# Nanobody design against a parvulin-like PPIase

The target is a parvulin-like PPIase, or possibly one domain of it.

Target sequence: MADKIKASHILIATADGERSRSQLSAEDAEAKIKELKEELDNGADFGELAKANSDCPSGADGGDLGFFGPNDMVPSFGAAAFKLEKGEASDVVKTSFGFHLILRTG

Starting nanobody, numbered sequentially along the chain: QVQLVETGGGLVQPGGSLRLSCTASGFDLNFNVMTWYRQAPGKQRELVAVIFISSGRTNYTDSVRGRFTISRDNTKNMVYLQMNSLKPEDTAVYYCNVELGPSWGQGTQVTVSS

All structures and binding outcomes here are computed predictions, and none has been measured.

## 1. Leu100 to Phe

Changing Leu100 to Phe in the binder's CDR3 leaves predicted binding about level with the starting design. Leucine sits among the target's His9, Met73, Phe77, Phe97 and His100, with a backbone hydrogen bond to Val74. Phenylalanine keeps the packing except against Phe77, loses that bond, and comes with a different pose. The site seems to tolerate a larger hydrophobic group, but Leu100 stays.

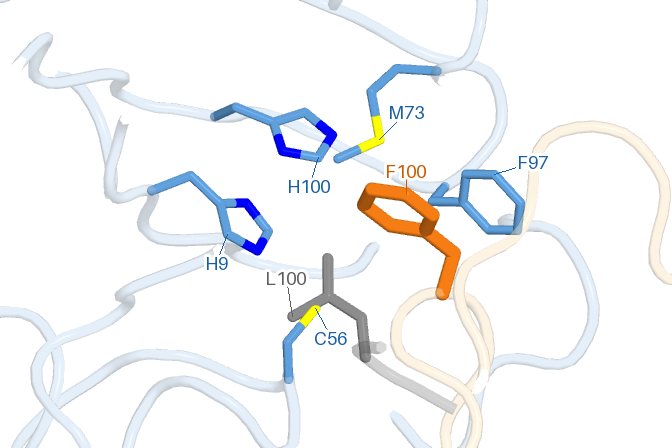
Leu100 to Phe near His9, Met73, Phe97 and His100, with the old binder overlaid on the new pose, the old side chain gray, the new one orange and target residues blue. Throughout, dashed lines are the polar contacts of just the one model drawn; a bond that most other predictions lack is treated as absent in the text.

## 2. Val50 to Ala

With Val50 to Ala in CDR2, the variant scores about the same as the starting design. Valine only grazes the target's Pro57, and alanine makes no lasting contact, so little seems to be at stake. Elsewhere, the binder's Ser54 gains a hydrogen bond to the target's Asp61, while some packing on Phe68 and Pro57 disappears. Valine is retained.

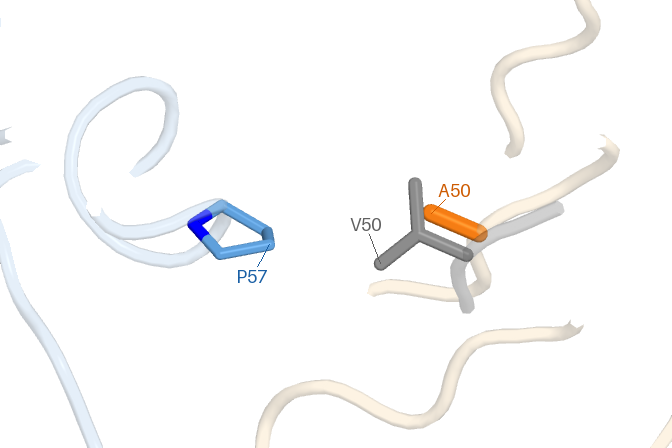
Val50 to Ala beside the target's Pro57.

## 3. Asn32 to Leu

Asn32 to Leu, in CDR1, makes no clear difference to predicted binding. Asparagine hydrogen-bonds to the target's Asp61 and to the backbones of Asp64 and Leu65, whereas leucine only packs against Leu65. The binder's Phe31 also loses touch with the target's Phe68. The contacts do not explain why these losses cost so little, and the substitution is set aside.

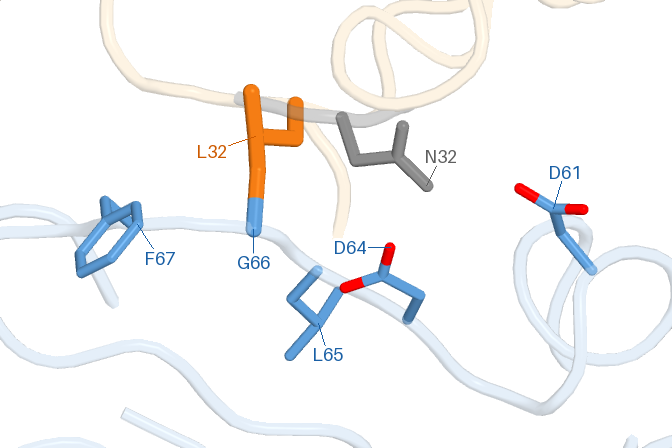
Asn32 to Leu near the target's Asp61, Asp64 and Leu65.

## 4. Phe31 to Ile

The CDR1 substitution Phe31 to Ile comes out even with the starting design in the prediction. The ring lies against the target's Phe68 and Asp72, while the smaller isoleucine reaches only Asp72. An aromatic group appears dispensable here, but with no gain, the starting design remains the best design so far.

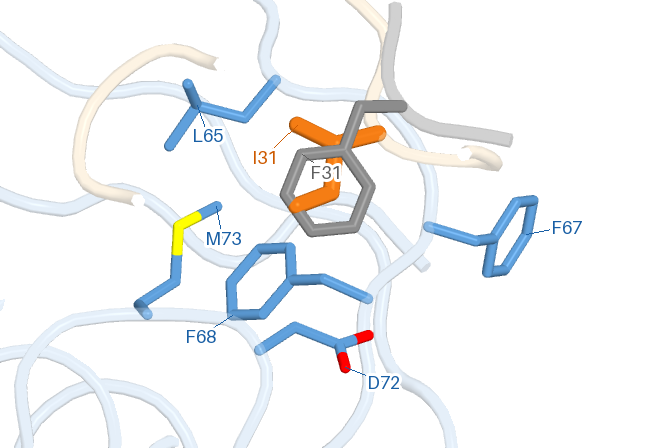
Phe31 to Ile near the target's Phe68 and Asp72.

## 5. Asn30 to Leu and Glu99 to Thr

Combining Asn30 to Leu in CDR1 with Glu99 to Thr in CDR3 gives a variant predicted to bind more weakly, with no reliable pose. Asn30 only brushes the target's Lys4 and Phe67. Glu99 hydrogen-bonds to the target's His9 and to Ser58's side chain and backbone, and packs against Cys56, Ser58 and Leu65. Short, uncharged threonine may be unable to replace it, though the two effects cannot be separated. Both substitutions are dropped.

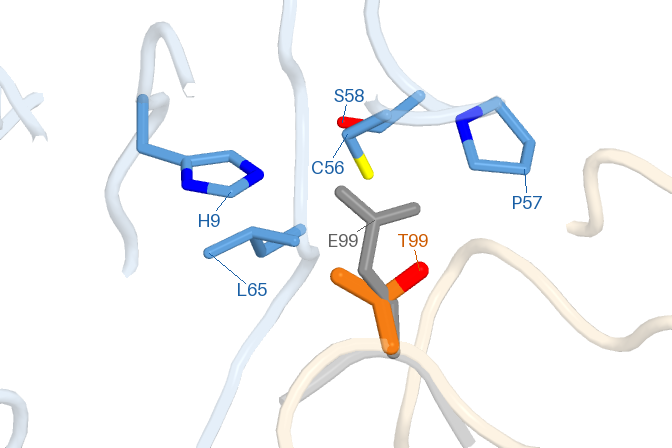
Glu99 to Thr near the target's His9, Cys56, Ser58 and Leu65.

## 6. Asn97 to Met

Asn97 to Met, in CDR3, is predicted to bind more tightly. A hydrogen bond to the target's Arg19 gives way to packing on the same residue, whose long aliphatic stem can suit a flexible, nonpolar partner. The binder's Val2 now meets the target's Asp72, and binder Asn30 packs and pairs backbones with target Phe67, although Thr35 and Leu47 of the binder leave the target's Pro57. The gain may owe something to this wider adjustment. Met97 is carried forward.

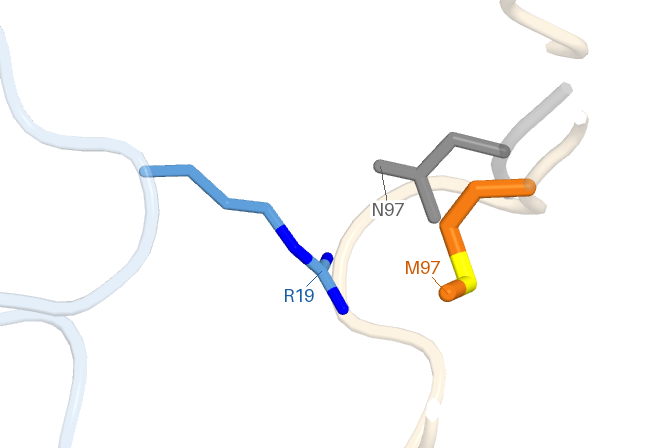
Asn97 to Met beside the target's Arg19.

## 7. Phe31 to Pro

Phe31 to Pro comes out behind the Met97 design in the prediction. The CDR1 ring, now resting on the target's Phe68, Asp72 and Met73, is replaced by a proline touching Phe67 and Phe68. The binder's Asn30 and Val2 lose their newly gained contacts. Proline's constrained backbone may keep the loop from lying along the target's strand. Phe31 stays.

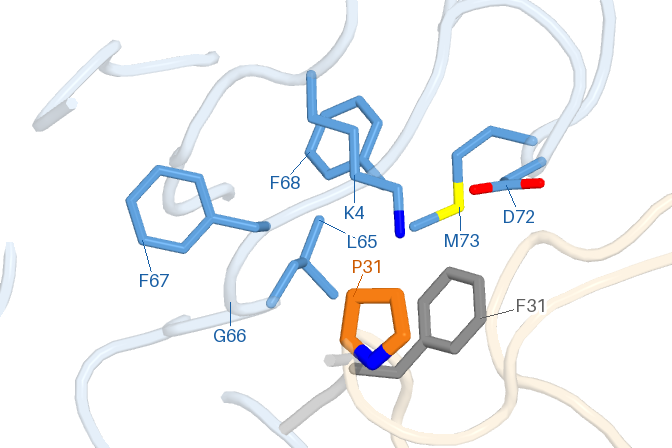
Phe31 to Pro near the target's Phe67, Phe68, Asp72 and Met73.

## 8. Glu99 to Met

Glu99 to Met is expected to make a weaker binder. The CDR3 glutamate's hydrogen bonds to the target's His9 and Ser58 vanish, leaving methionine against only Leu65 in an altered pose. Since the side chains are similar in length, the carboxylate is probably what is missed. The variant is discarded.

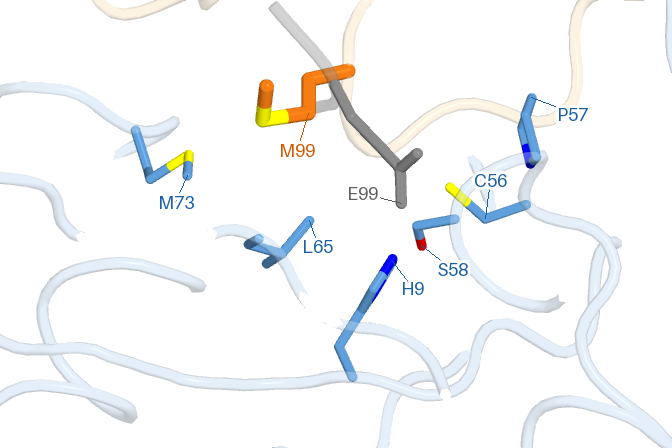
Glu99 to Met near the target's His9, Ser58 and Leu65.

## 9. Glu99 to Tyr

With Glu99 to Tyr, the variant is much less likely to bind, by the model. No dependable pose emerges, so any explanation is tentative. Tyrosine can hydrogen-bond, but its bulky, neutral ring presumably cannot reproduce glutamate's fit between the target's His9 and Ser58. Glu99 is kept.

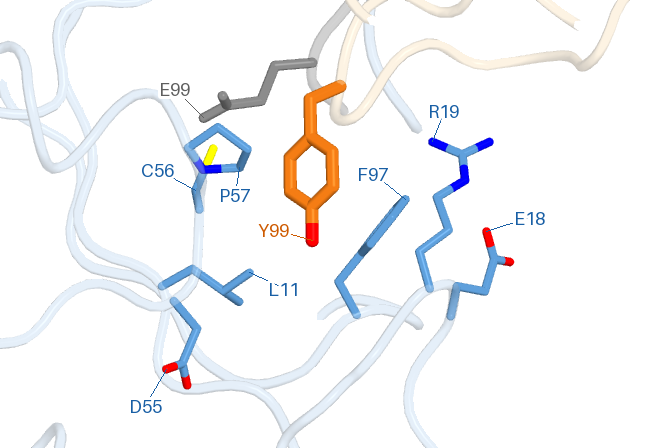
Glu99 to Tyr with the target's Arg19, Cys56, Pro57 and Phe97.

## 10. Asn30 to Asp

Asn30 to Asp, in CDR1, scores above the best design so far. Aspartate preserves the packing and backbone hydrogen bond with the target's Phe67 and adds a salt bridge to Lys4. Supplying a complementary charge with almost no change in shape plausibly explains the gain, even though the binder's Met97 slips off the target's Arg19. Asp30 joins Met97 in the design.

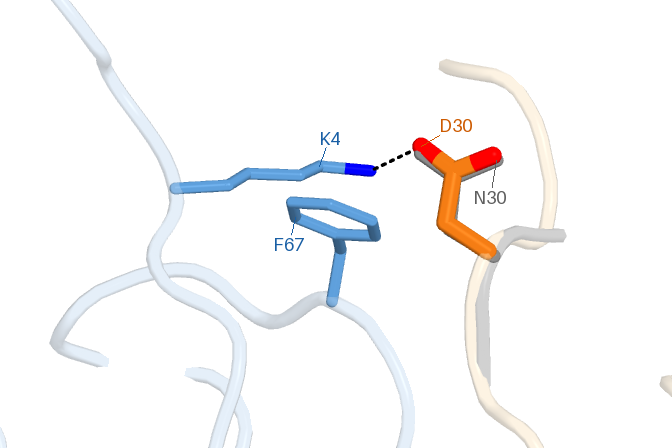
Asn30 to Asp beside the target's Lys4 and Phe67.

## 11. Val33 to His

Val33 to His, also in CDR1, is predicted to bind far more weakly. Both side chains pack on the target's Ser58, and the binder's Met97 regains the target's Arg19. However, binder Asp28 loses a backbone hydrogen bond to target Lys4, and binder Asp30 loses its hold on target Phe67. The larger, polar ring may push the loop out of place. Valine remains.

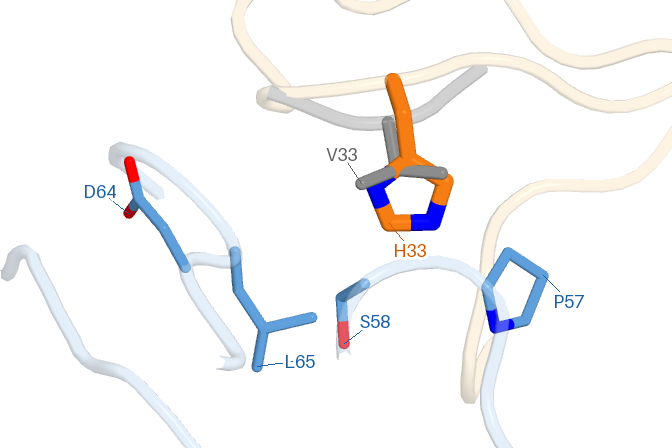
Val33 to His near the target's Pro57, Ser58, Asp64 and Leu65.

## 12. Phe52 to Leu and Pro102 to Leu

Together, Phe52 to Leu in CDR2 and Pro102 to Leu in CDR3 are expected to give a stronger binder. Leu52 keeps the ring's contacts with the target's Pro57 and Asp61. Pro102 lies on the target's Asp72 and Met73, whereas Leu102 reaches Glu18, Val74 and Phe97, a partly hydrophobic patch that should suit it.

The binder's Gln1 and Ser55 gain hydrogen bonds to the target's Asn71 and Asp61, respectively. Meanwhile, binder Glu99 loses its bonds to the target's His9 and Ser58 backbone, and binder Asp28 its backbone bond to Lys4. Neither substitution can be credited alone, and both are carried forward.

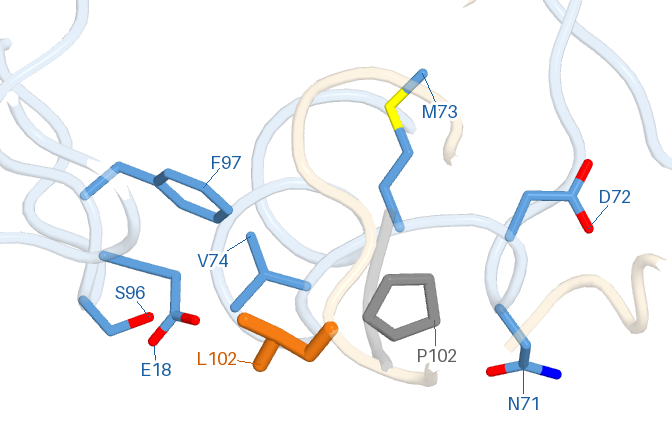
Pro102 to Leu near the target's Glu18, Asp72, Met73, Val74 and Phe97.

## 13. Ser55 to Arg

Ser55 to Arg, in CDR2, scores below the best design so far. Serine's hydrogen bond to the target's Asp61 becomes a salt bridge with added packing. The binder also gains hydrogen bonds to the target's Lys4 and Ala60, but its Leu52 comes off the target's Pro57. The contacts do not clearly explain the decline, though desolvating and ordering a long, charged side chain may offset the salt bridge. Ser55 is retained.

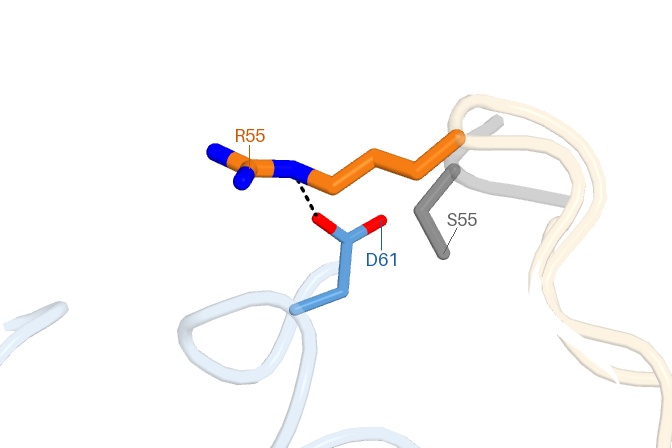
Ser55 to Arg beside the target's Asp61.

## 14. Phe31 to Leu

Phe31 to Leu comes out ahead in the prediction. Leucine holds on to the target's Phe68 but gives up Asp72 and Met73. Elsewhere, the binder's Asp28 recovers its backbone bond to the target's Lys4, and the binder's Val33 and Leu52 gain packing on the target's Pro57 and Ala60, respectively. Leucine may let CDR1 settle better without proline's backbone restriction. The similarly sized isoleucine brings no gain in the starting design, so branching or the surrounding substitutions may matter too. Leu31 is adopted.

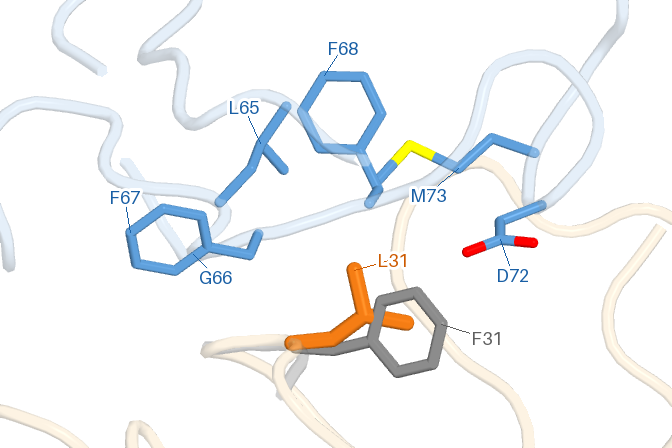
Phe31 to Leu near the target's Phe68, Asp72 and Met73.

## 15. Ser54 to Leu and Glu99 to Leu

Pairing Ser54 to Leu in CDR2 with Glu99 to Leu in CDR3 yields what is expected to be a much weaker binder, and its pose is uncertain. In the best design so far, Ser54 hydrogen-bonds to the target's Asp61, and Glu99 again bonds fully to His9 and Ser58. Leucine side chains can supply none of these bonds. The result fits the other Glu99 variants, but Ser54 may contribute as well. Neither substitution is kept.

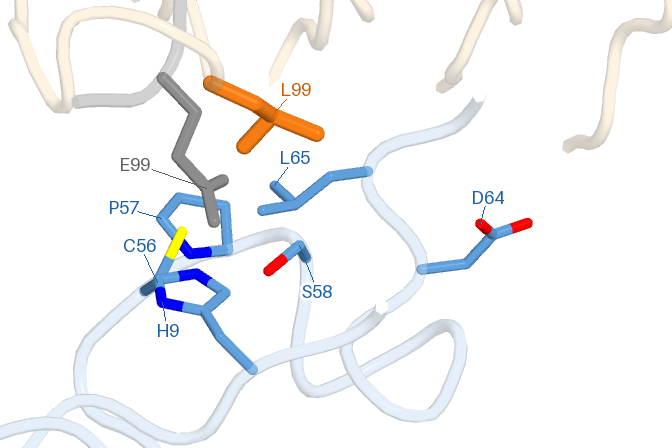
Glu99 to Leu near the target's His9, Cys56, Ser58 and Leu65.

## 16. Leu100 to Asp

Leu100 to Asp makes the variant far less likely to bind, by the model, and no trustworthy pose is found. The CDR3 leucine is surrounded by the target's Met73, Phe77, Phe97, His9 and His100. Burying a short, charged side chain among these largely nonpolar and aromatic groups is probably costly. Leucine stays.

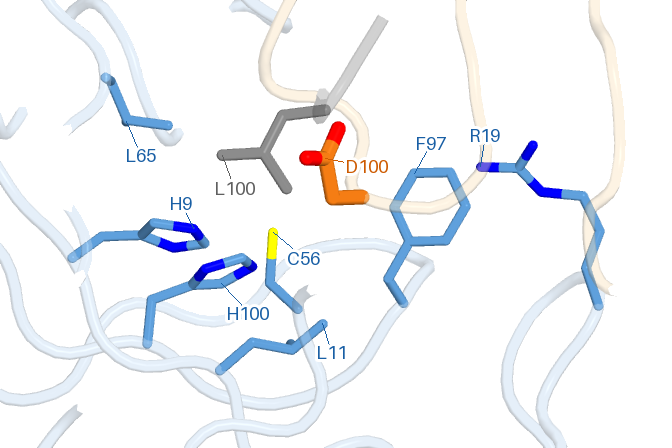
Leu100 to Asp near the target's His9, Leu65, Phe97 and His100.

## 17. Leu100 to Val

Leu100 to Val scores far below the best design so far. Valine keeps the target's Met73, Phe77 and Phe97 and the backbone bond to Val74, and adds Leu65, but no longer reaches His9 or His100. The binder's Glu99 loses its bonds to the target's His9 and Ser58 backbone, and takes up packing on Pro57 as binder Val33 leaves it. Leucine and phenylalanine both reach the histidines, which suggests that length matters alongside hydrophobicity. The substitution is dropped.

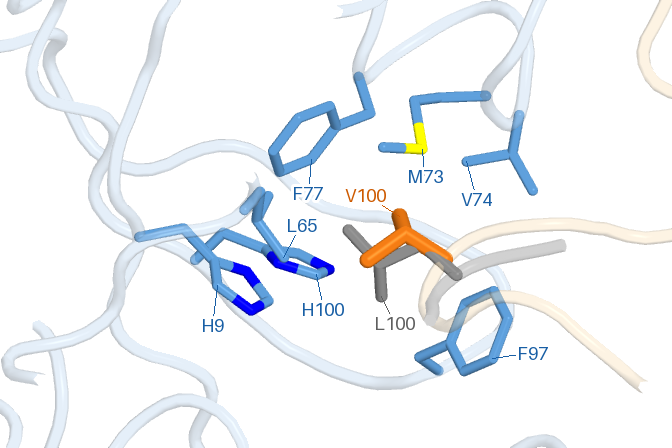
Leu100 to Val near the target's His9, Leu65, Met73, Phe77, Phe97 and His100.

## The best design and what the target wants

The best design overall is variant 14, which carries Asn30 to Asp, Phe31 to Leu, Phe52 to Leu, Asn97 to Met and Pro102 to Leu. It is predicted to bind far more tightly than the starting nanobody, with a confidently modelled interface.

Final sequence: QVQLVETGGGLVQPGGSLRLSCTASGFDLDLNVMTWYRQAPGKQRELVAVILISSGRTNYTDSVRGRFTISRDNTKNMVYLQMNSLKPEDTAVYYCMVELGLSWGQGTQVTVSS

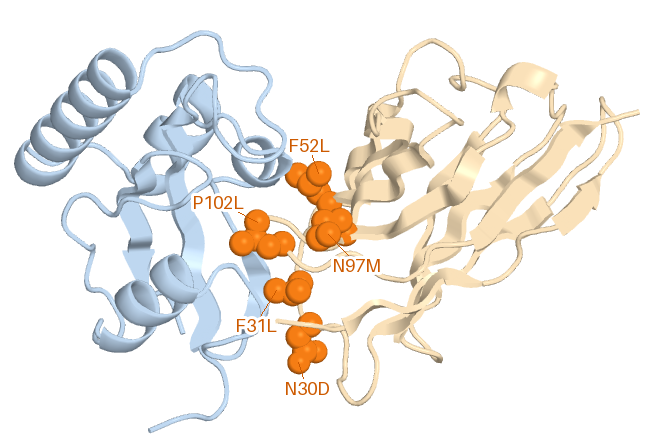
The final complex, with the target pale blue, the binder pale orange and side chains that differ from the start as orange spheres.

The predictions favor a binder anchored by CDR3. Position 99 is best served by glutamate, bonded to the target's His9 and Ser58, and position 100 by a hydrophobic side chain long enough to reach the target's His9 and His100. Beside them, the model prefers Met97 near the target's Arg19 and, as a pair, Leu102 on the target's Val74 and Phe97 with Leu52 on its Pro57.

In CDR1, the predictions favor Asp30 opposite the target's Lys4, Leu31 against its Phe68, and a compact Val33. In CDR2, the small, polar Ser54 and Ser55 suit the target's Asp61. Binder positions 32 and 50 each tolerate the substitution tried.

The predictions argue against replacing the binder's Glu99, shortening Leu100 to valine or aspartate, and placing proline at 31, histidine at 33 or arginine at 55.